Researcher: The target is PTS sugar transporter subunit IIA from Lachnospiraceae: MNLSEIFNENAIAVDIPADSKMKALEYLTDLLYKDQAIGDESEFLKDVLIREGEGQTGIGDGIAIPHGKSGTVRKDCIAFGKLKQPVTWESVDGKPVSVIFLFAVNKTTDADNHLRMMAMVARSLADEEICRRIKEVATKEDVFAVINEITAAMGIPAVN

The starting nanobody is: QVQLQESGGGLVQAGGSLRLSCAASGTIDGIFARGWYRQAPGKEREFVATIAWGGYTRYADSVKGRFTISRDNAKNTVYLQMNSLKPEDTAVYYCAVITLNEEDSLELKFYWGQGTQVTVSS

The predicted pose of the binder on its target:
Amino acid sequence: MNLSEIFNENAIAVDIPADSKMKALEYLTDLLYKDQAIGDESEFLKDVLIREGEGQTGIGDGIAIPHGKSGTVRKDCIAFGKLKQPVTWESVDGKPVSVIFLFAVNKTTDADNHLRMMAMVARSLADEEICRRIKEVATKEDVFAVINEITAAMGIPAVN
Amino acid sequence: QVQLQESGGGLVQAGGSLRLSCAASGTIDGIFARGWYRQAPGKEREFVATIAWGGYTRYADSVKGRFTISRDNAKNTVYLQMNSLKPEDTAVYYCAVITLNEEDSLELKFYWGQGTQVTVSS
């Protein structure tokens, strides 16, 4: 099991010109729709906004991990977006967001390998070096380099 | 289920120091970060500092260089060392635990302490 099962290169975008949280979410939702990962953009976005109303998704250092658990999700995956400019977003450190990992999960997904891999990706974003590198990406290739770093870290045994 | 207990608040003169502690008890799965927030009268609760599960520390710009967050995993406790205190640091300080789990569909969940008052007189 590896991150390529949930990390979709067709839903990777950098230099996104969105100037608000809502426009950023709309942009990434459109990428998922065009990739056929979701069947209905407005239904998915509604489900994302329901989750946004339940708590903060900004994890600090300009990074957010919004999620949609929705019946319109056809394949569990992550859309990645880096904005041209940071936007206001509820975050644990009060800072605006420019890097977004939008998680798409079907309502019927059991607690399975996909949810575990998504949790591992989300937790890896608490690592100082991963945060620094992901904020510096300029191309899709840069994003994949960070994904490969996360994948390598997942294979490291627990050490005291 | 999880309980957070702050201690170490009090009254101090400007320029002084205080050390806050927050002990956690109960079962906590999926800790993403632990930290400190504060709320002055008439203002919204604001971020002060966090320490992520791997040790990465973050600070609000207003406290950077003056405050230090640290932890003792054996005691399940986080600390906030506050130096060079200013009257504008006066607030109720809240300990927080932030979790992220697949069981919560990857939602960040906050658990709060009851708060401890810090008063900095000029």

Modeller: Every structure and binding effect here is computed; none is measured.

Researcher: Numbering each chain sequentially, would the binder mutations L106A and L108F likely compromise its hold?

Modeller: Yes, probably severely. In CDR3, L106 rests against target F103, M118 and A119, and L108 against target I59. The variant has no reliable pose, so lost hydrophobic packing is only an inference. The starting design remains our reference, the best so far.

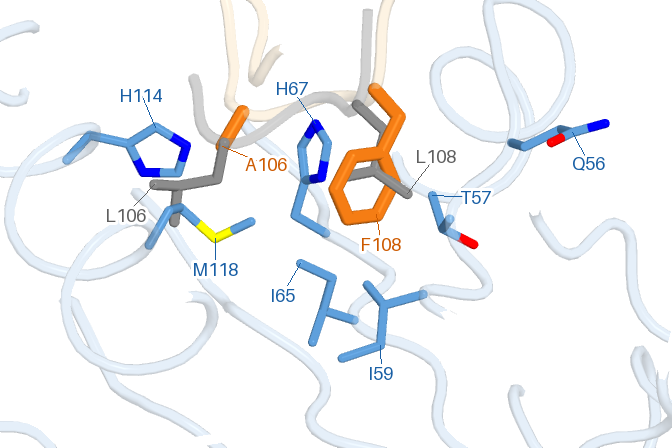
Binder L106A and L108F near target I59, I65 and M118, with old side chains gray, new ones orange and target residues blue. Throughout, dashed lines are the polar contacts of just the one model drawn; the text follows the consensus of the predictions, so the two can differ.

Researcher: If we swap in Y56L and L108V, does the binder hold differently?

Modeller: Yes, its predicted hold weakens. CDR2's Y56 hydrogen-bonds to target D61 and lies against D61, E128 and C131; leucine keeps only E128. The shorter V108 merely grazes target I59. Either loss could matter.

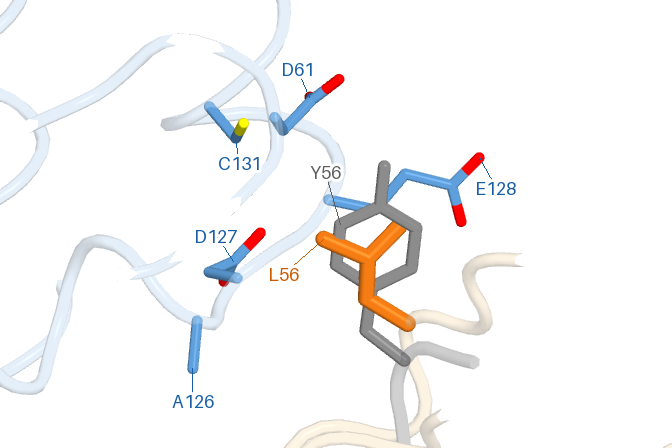
Binder Y56L near target D61, E128 and C131.

Researcher: True or false: R58Y and the reference bind about equally?

Modeller: False; predicted binding is far worse. CDR2's R58 forms a salt bridge with target D61, which neutral tyrosine only touches. Binder W53 also loses its packing against target A126, suggesting the ring is awkward to accommodate.

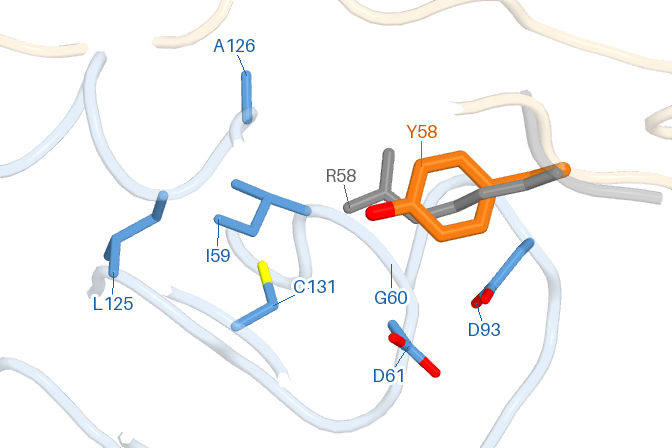
Binder R58Y near target D61, D93 and A126.

Researcher: Would L100D likely compromise the hold?

Modeller: Yes, a large loss is predicted. CDR3's L100 covers target A119 and A122 on a helix, while its backbone hydrogen-bonds to target R123. No dependable pose emerges with aspartate; burying a charge against those alanines is probably costly.

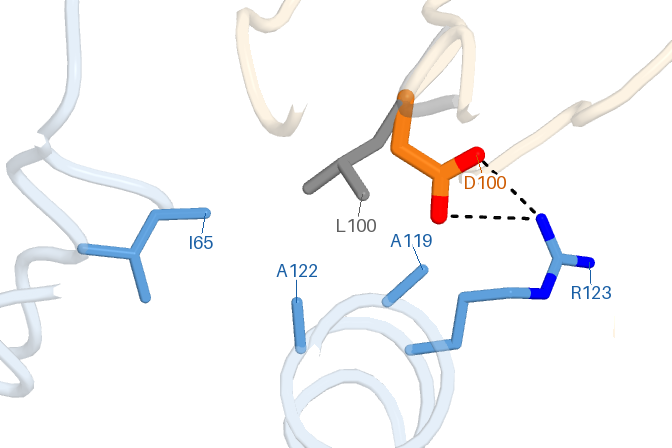
Binder L100D near target A119, A122 and R123.

Researcher: Does swapping in L100W and L106S change the hold?

Modeller: Yes, the modelled hold is much weaker. Both leucines facing that helix are replaced, one by a bulky ring, the other by a small polar group. Crowding and lost packing are plausible, but the pose is too uncertain to say.

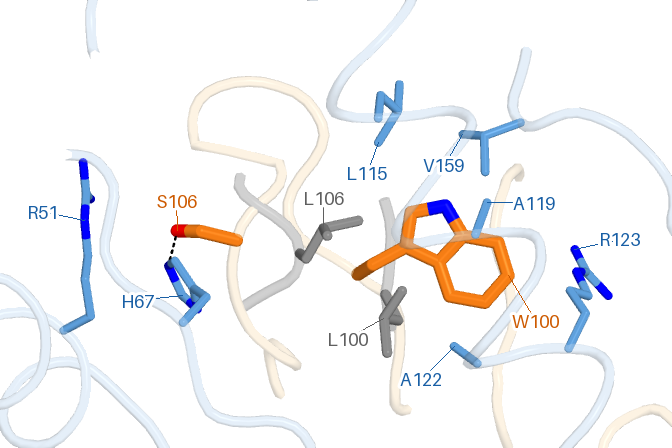
Binder L100W and L106S near target H67, A119 and A122.

Researcher: Claim: L108F alone binds about as well as the reference.

Modeller: False; it is predicted to bind far worse. The ring meets target I65 instead of I59, and binder W53 loses contact with target A126. This mutation from the first round is thus damaging by itself, suggesting that shape matters here as well as hydrophobicity.

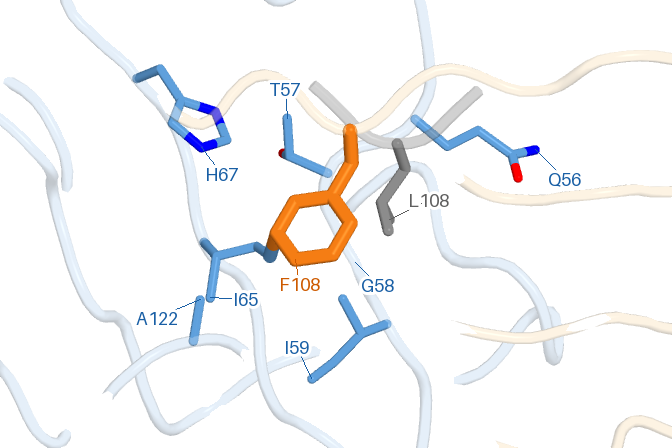
Binder L108F near target I59 and I65.

Researcher: Would Y56K likely weaken the hold?

Modeller: Yes, that is the prediction. Lysine makes a salt bridge with target D61 and still touches E128, but loses C131. As with leucine here, the missing aromatic surface may be the cost.

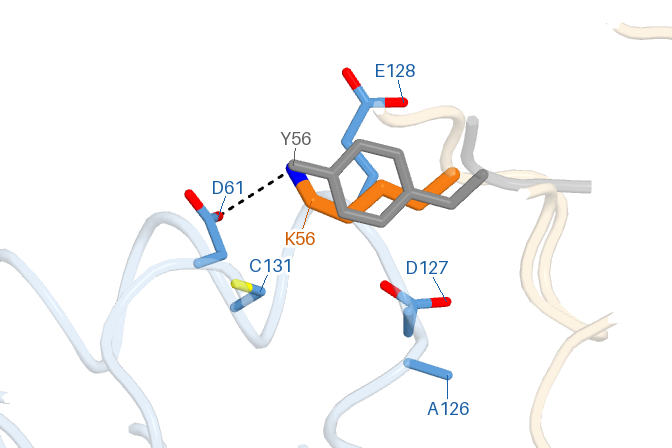
Binder Y56K near target D61, E128 and C131.

Researcher: With L100D and L106F, does the binder hold differently?

Modeller: Yes, far more weakly in the prediction, with no trustworthy pose. L100D alone already does that, so phenylalanine at 106, where leucine meets target F103 and M118, offers no evident rescue.

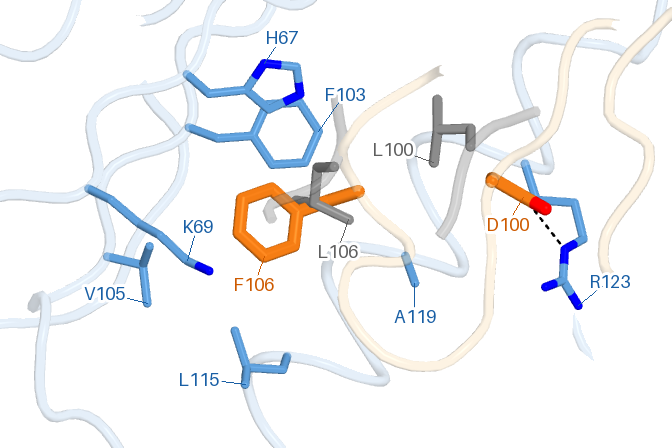
Binder L100D and L106F near target F103, A119 and R123.

Researcher: True or false: Y59G with L100F matches the reference?

Modeller: False; computed binding is worse. F100 keeps target A119 and A122 and adds I65, while CDR2's position 59 loses a glancing contact with target K95. Glycine may loosen the backbone, or the ring may fit poorly; this round cannot separate them.

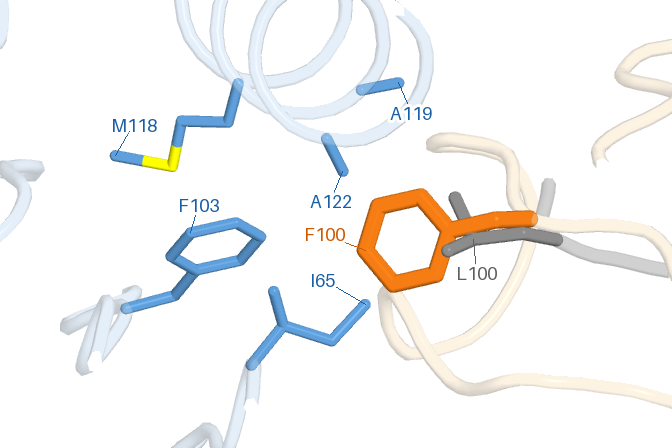
Binder L100F near target I65, A119 and A122.

Researcher: Would F32Y with L108I compromise the hold?

Modeller: Unlikely; the expected hold is about the same. In CDR1, tyrosine preserves phenylalanine's contacts with target I59, R123 and A126. I108 keeps target I59 and adds T57 and V92, though binder W53 loses target A126. These conservative mutations seem tolerated, but are not carried forward.

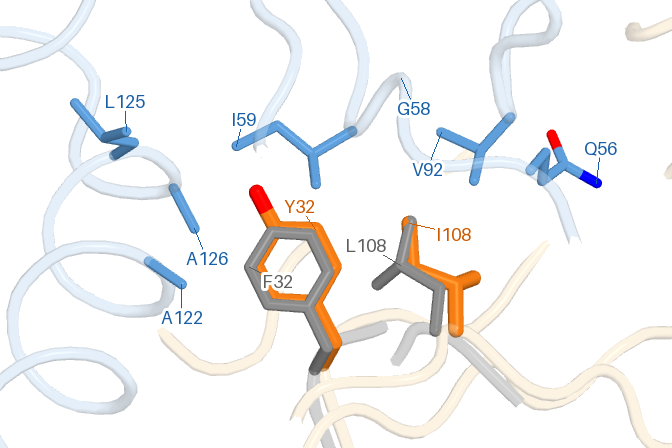
Binder F32Y and L108I near target I59, V92 and A126.

Researcher: If we swap in D104N, does the hold change?

Modeller: Not really, by prediction. This CDR3 residue goes from brushing target R51 to brushing K69 and L115, so it looks peripheral. Binder E102 loses target L115 and binder S105 its bond to target R51, without apparent net cost. The reference stays.

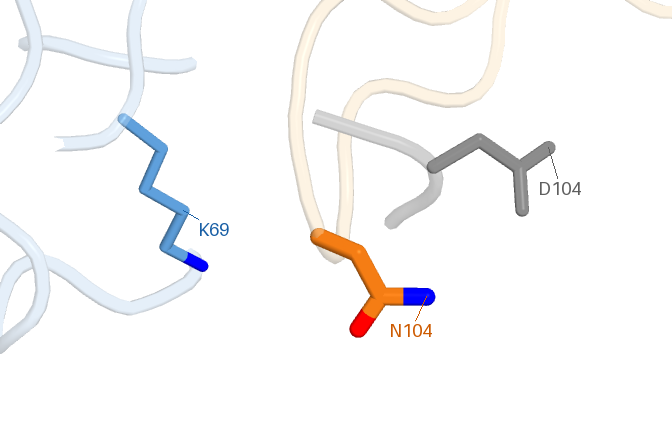
Binder D104N near target K69.

Researcher: Claim: R58N and the reference bind about equally.

Modeller: False; predicted binding improves, making this the new reference. Asparagine gives up the salt bridge with target D61 but hydrogen-bonds to D93 and K95 in a target loop. The backbone of binder Y59 gains a bond to K95 too. A compact amide, both donor and acceptor, apparently suits this spot better than arginine or tyrosine.

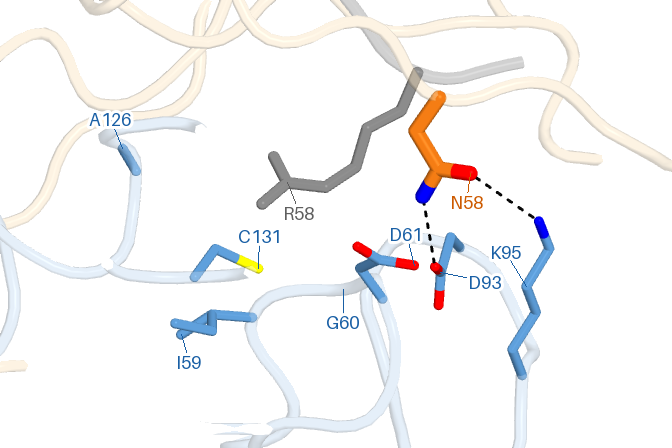
Binder R58N near target D61, D93 and K95.

Researcher: Would adding E102L and S105T likely compromise the hold?

Modeller: Yes, the predicted hold weakens. In CDR3, L102 keeps target L115 and R116 and adds A119, but forfeits glutamate's salt bridge with R116. T105 loses serine's backbone hydrogen bonds to target R51 and H67, and binder L100 loses its bond to target R123. Branched threonine may disturb the loop.

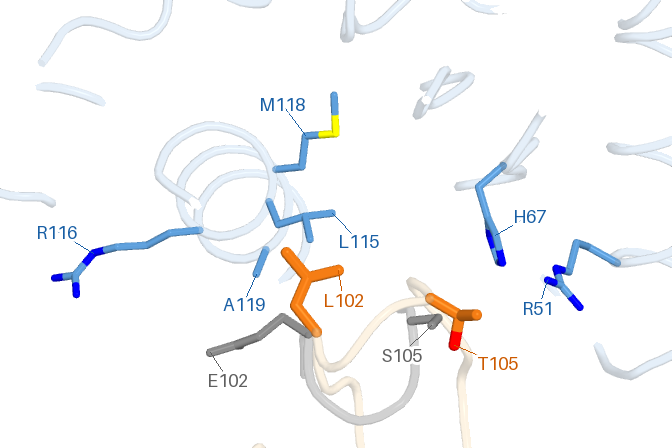
Binder E102L and S105T near target R51, H67, L115 and R116.

Researcher: Does swapping in F32N and Y56A alter the hold?

Modeller: Yes, the computed hold drops sharply. Without their rings, position 32 only skims target A126 and position 56 only skims target D61. The binder shifts, its A52 and W53 losing target A126 and R123 respectively. New contacts elsewhere do not compensate, suggesting the rings together help seat it.

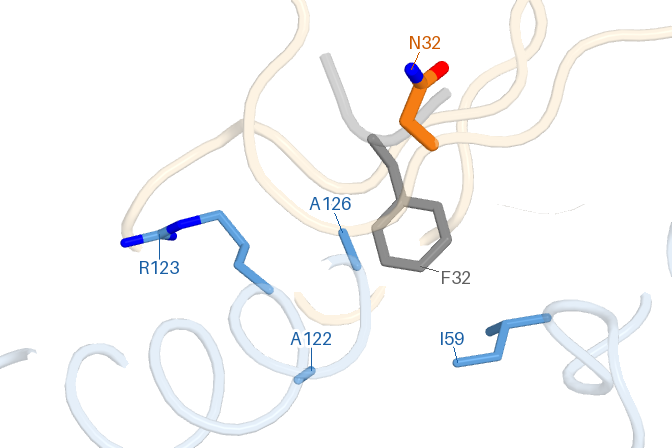
Binder F32N near target I59, R123 and A126.

Researcher: True or false: Y56F with E107R binds about like the reference?

Modeller: True, as modelled, so the pair is not kept. F56 lacks the hydrogen bond to target D61 but lies against D61, E128 and C131, hinting that the ring matters more than the hydroxyl. In CDR3, E107 scarcely reaches target E54; arginine forms a salt bridge with it, while pressing against the target's positive R51. Gains and losses could be cancelling.

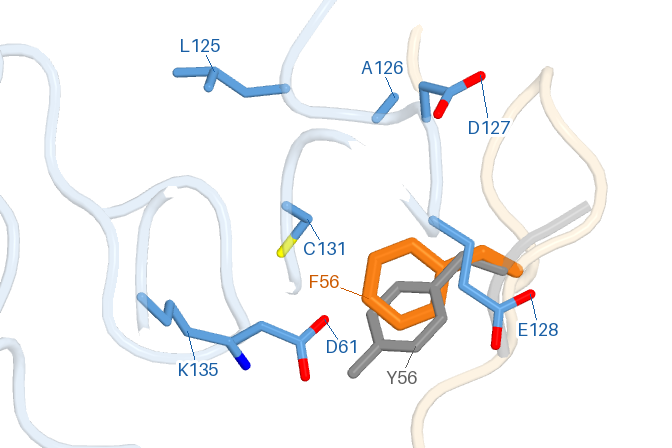
Binder Y56F near target D61, E128 and C131.

Researcher: Would E102L with E107R compromise the hold?

Modeller: Unlikely; it is predicted to tighten, and both join R58N in the reference. L102 loses the salt bridge to target R116 but still packs against it and L115, where a hydrophobic side chain plausibly fits. R107 again pairs with target E54, and binder L106 gains target H67. Neither mutation appears alone, so neither takes the credit, though S105T now looks more suspect in its earlier round.

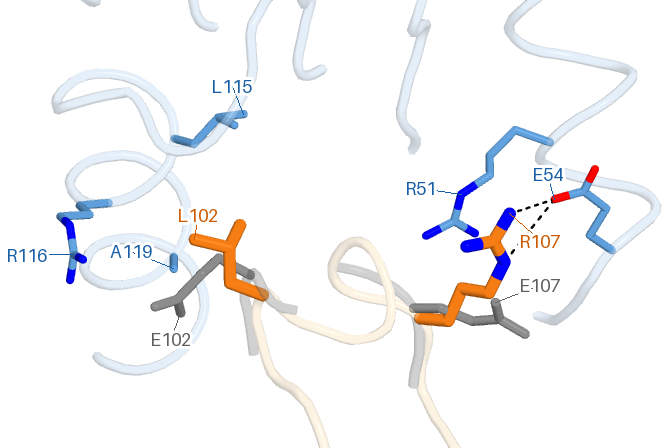
Binder E102L and E107R near target R51, E54, L115 and R116.

Researcher: If we swap in G30D, is the hold different?

Modeller: Yes, it is predicted to weaken. CDR1's G30 has no consistent target contact, whereas aspartate's backbone bonds to target R123. Binder F32 gains target L125, while binder S105 loses its bond to target R51. These contacts do not clearly explain the decline.

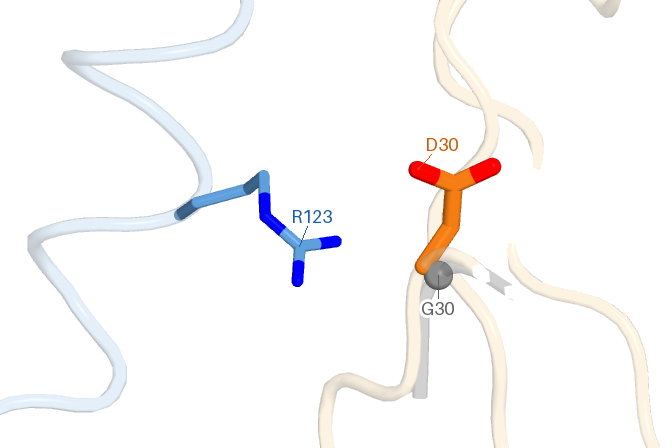
Binder G30D near target R123.

Researcher: Claim: A52S with G54T binds about as well as the reference.

Modeller: False; modelled binding is better, and both are kept. In CDR2, A52 rests against target A126, which G54 hardly reaches. Serine and threonine each pack there and hydrogen-bond to its backbone, and T54 adds target D127. Small hydroxyl-bearing side chains seem to suit this helix end, though their separate contributions are unknown.

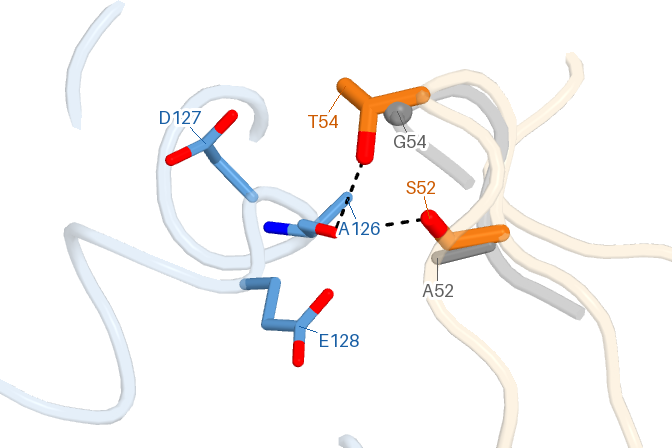
Binder A52S and G54T near target A126, D127 and E128.

Researcher: Which design is best overall?

Modeller: The one carrying A52S, G54T, R58N, E102L and E107R, predicted to bind far better than the start: QVQLQESGGGLVQAGGSLRLSCAASGTIDGIFARGWYRQAPGKEREFVATISWTGYTNYADSVKGRFTISRDNAKNTVYLQMNSLKPEDTAVYYCAVITLNLEDSLRLKFYWGQGTQVTVSS

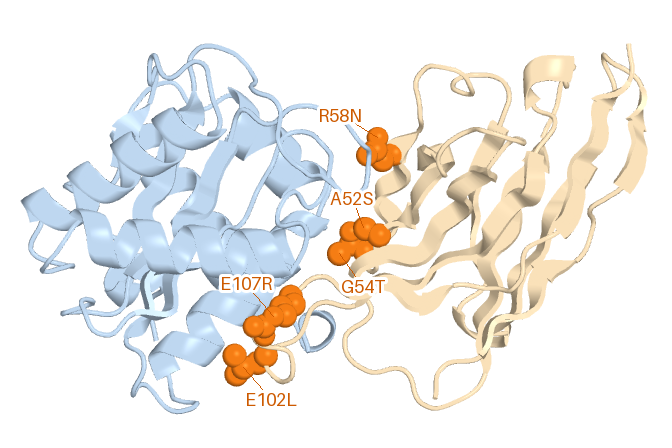
The whole final complex, with the target pale blue, the binder pale orange and side chains that differ from the start as orange spheres.

Researcher: What does this target want from a binder?

Modeller: The predictions favor a hydrophobic CDR3 core: leucines at 100 and 106 against the target patch around F103, M118, A119 and A122, and leucine or perhaps isoleucine at 108 against target I59. They favor aromatic rings at binder 32, beside target I59 and R123, and at binder 56, beside target D61 and E128.

Around these, they favor compact hydrogen-bonding groups: binder N58 for target D93 and K95, and binder S52 with T54 for the backbone of target A126. Binder L102 and R107 are favored as a pair, facing target L115 and E54 respectively.

In the binder, they argue against aspartate at 30 or 100, lysine at 56, tyrosine at 58 and phenylalanine at 108. From paired mutations only, they also caution against shrinking L106, removing the ring at 32 or placing threonine at 105.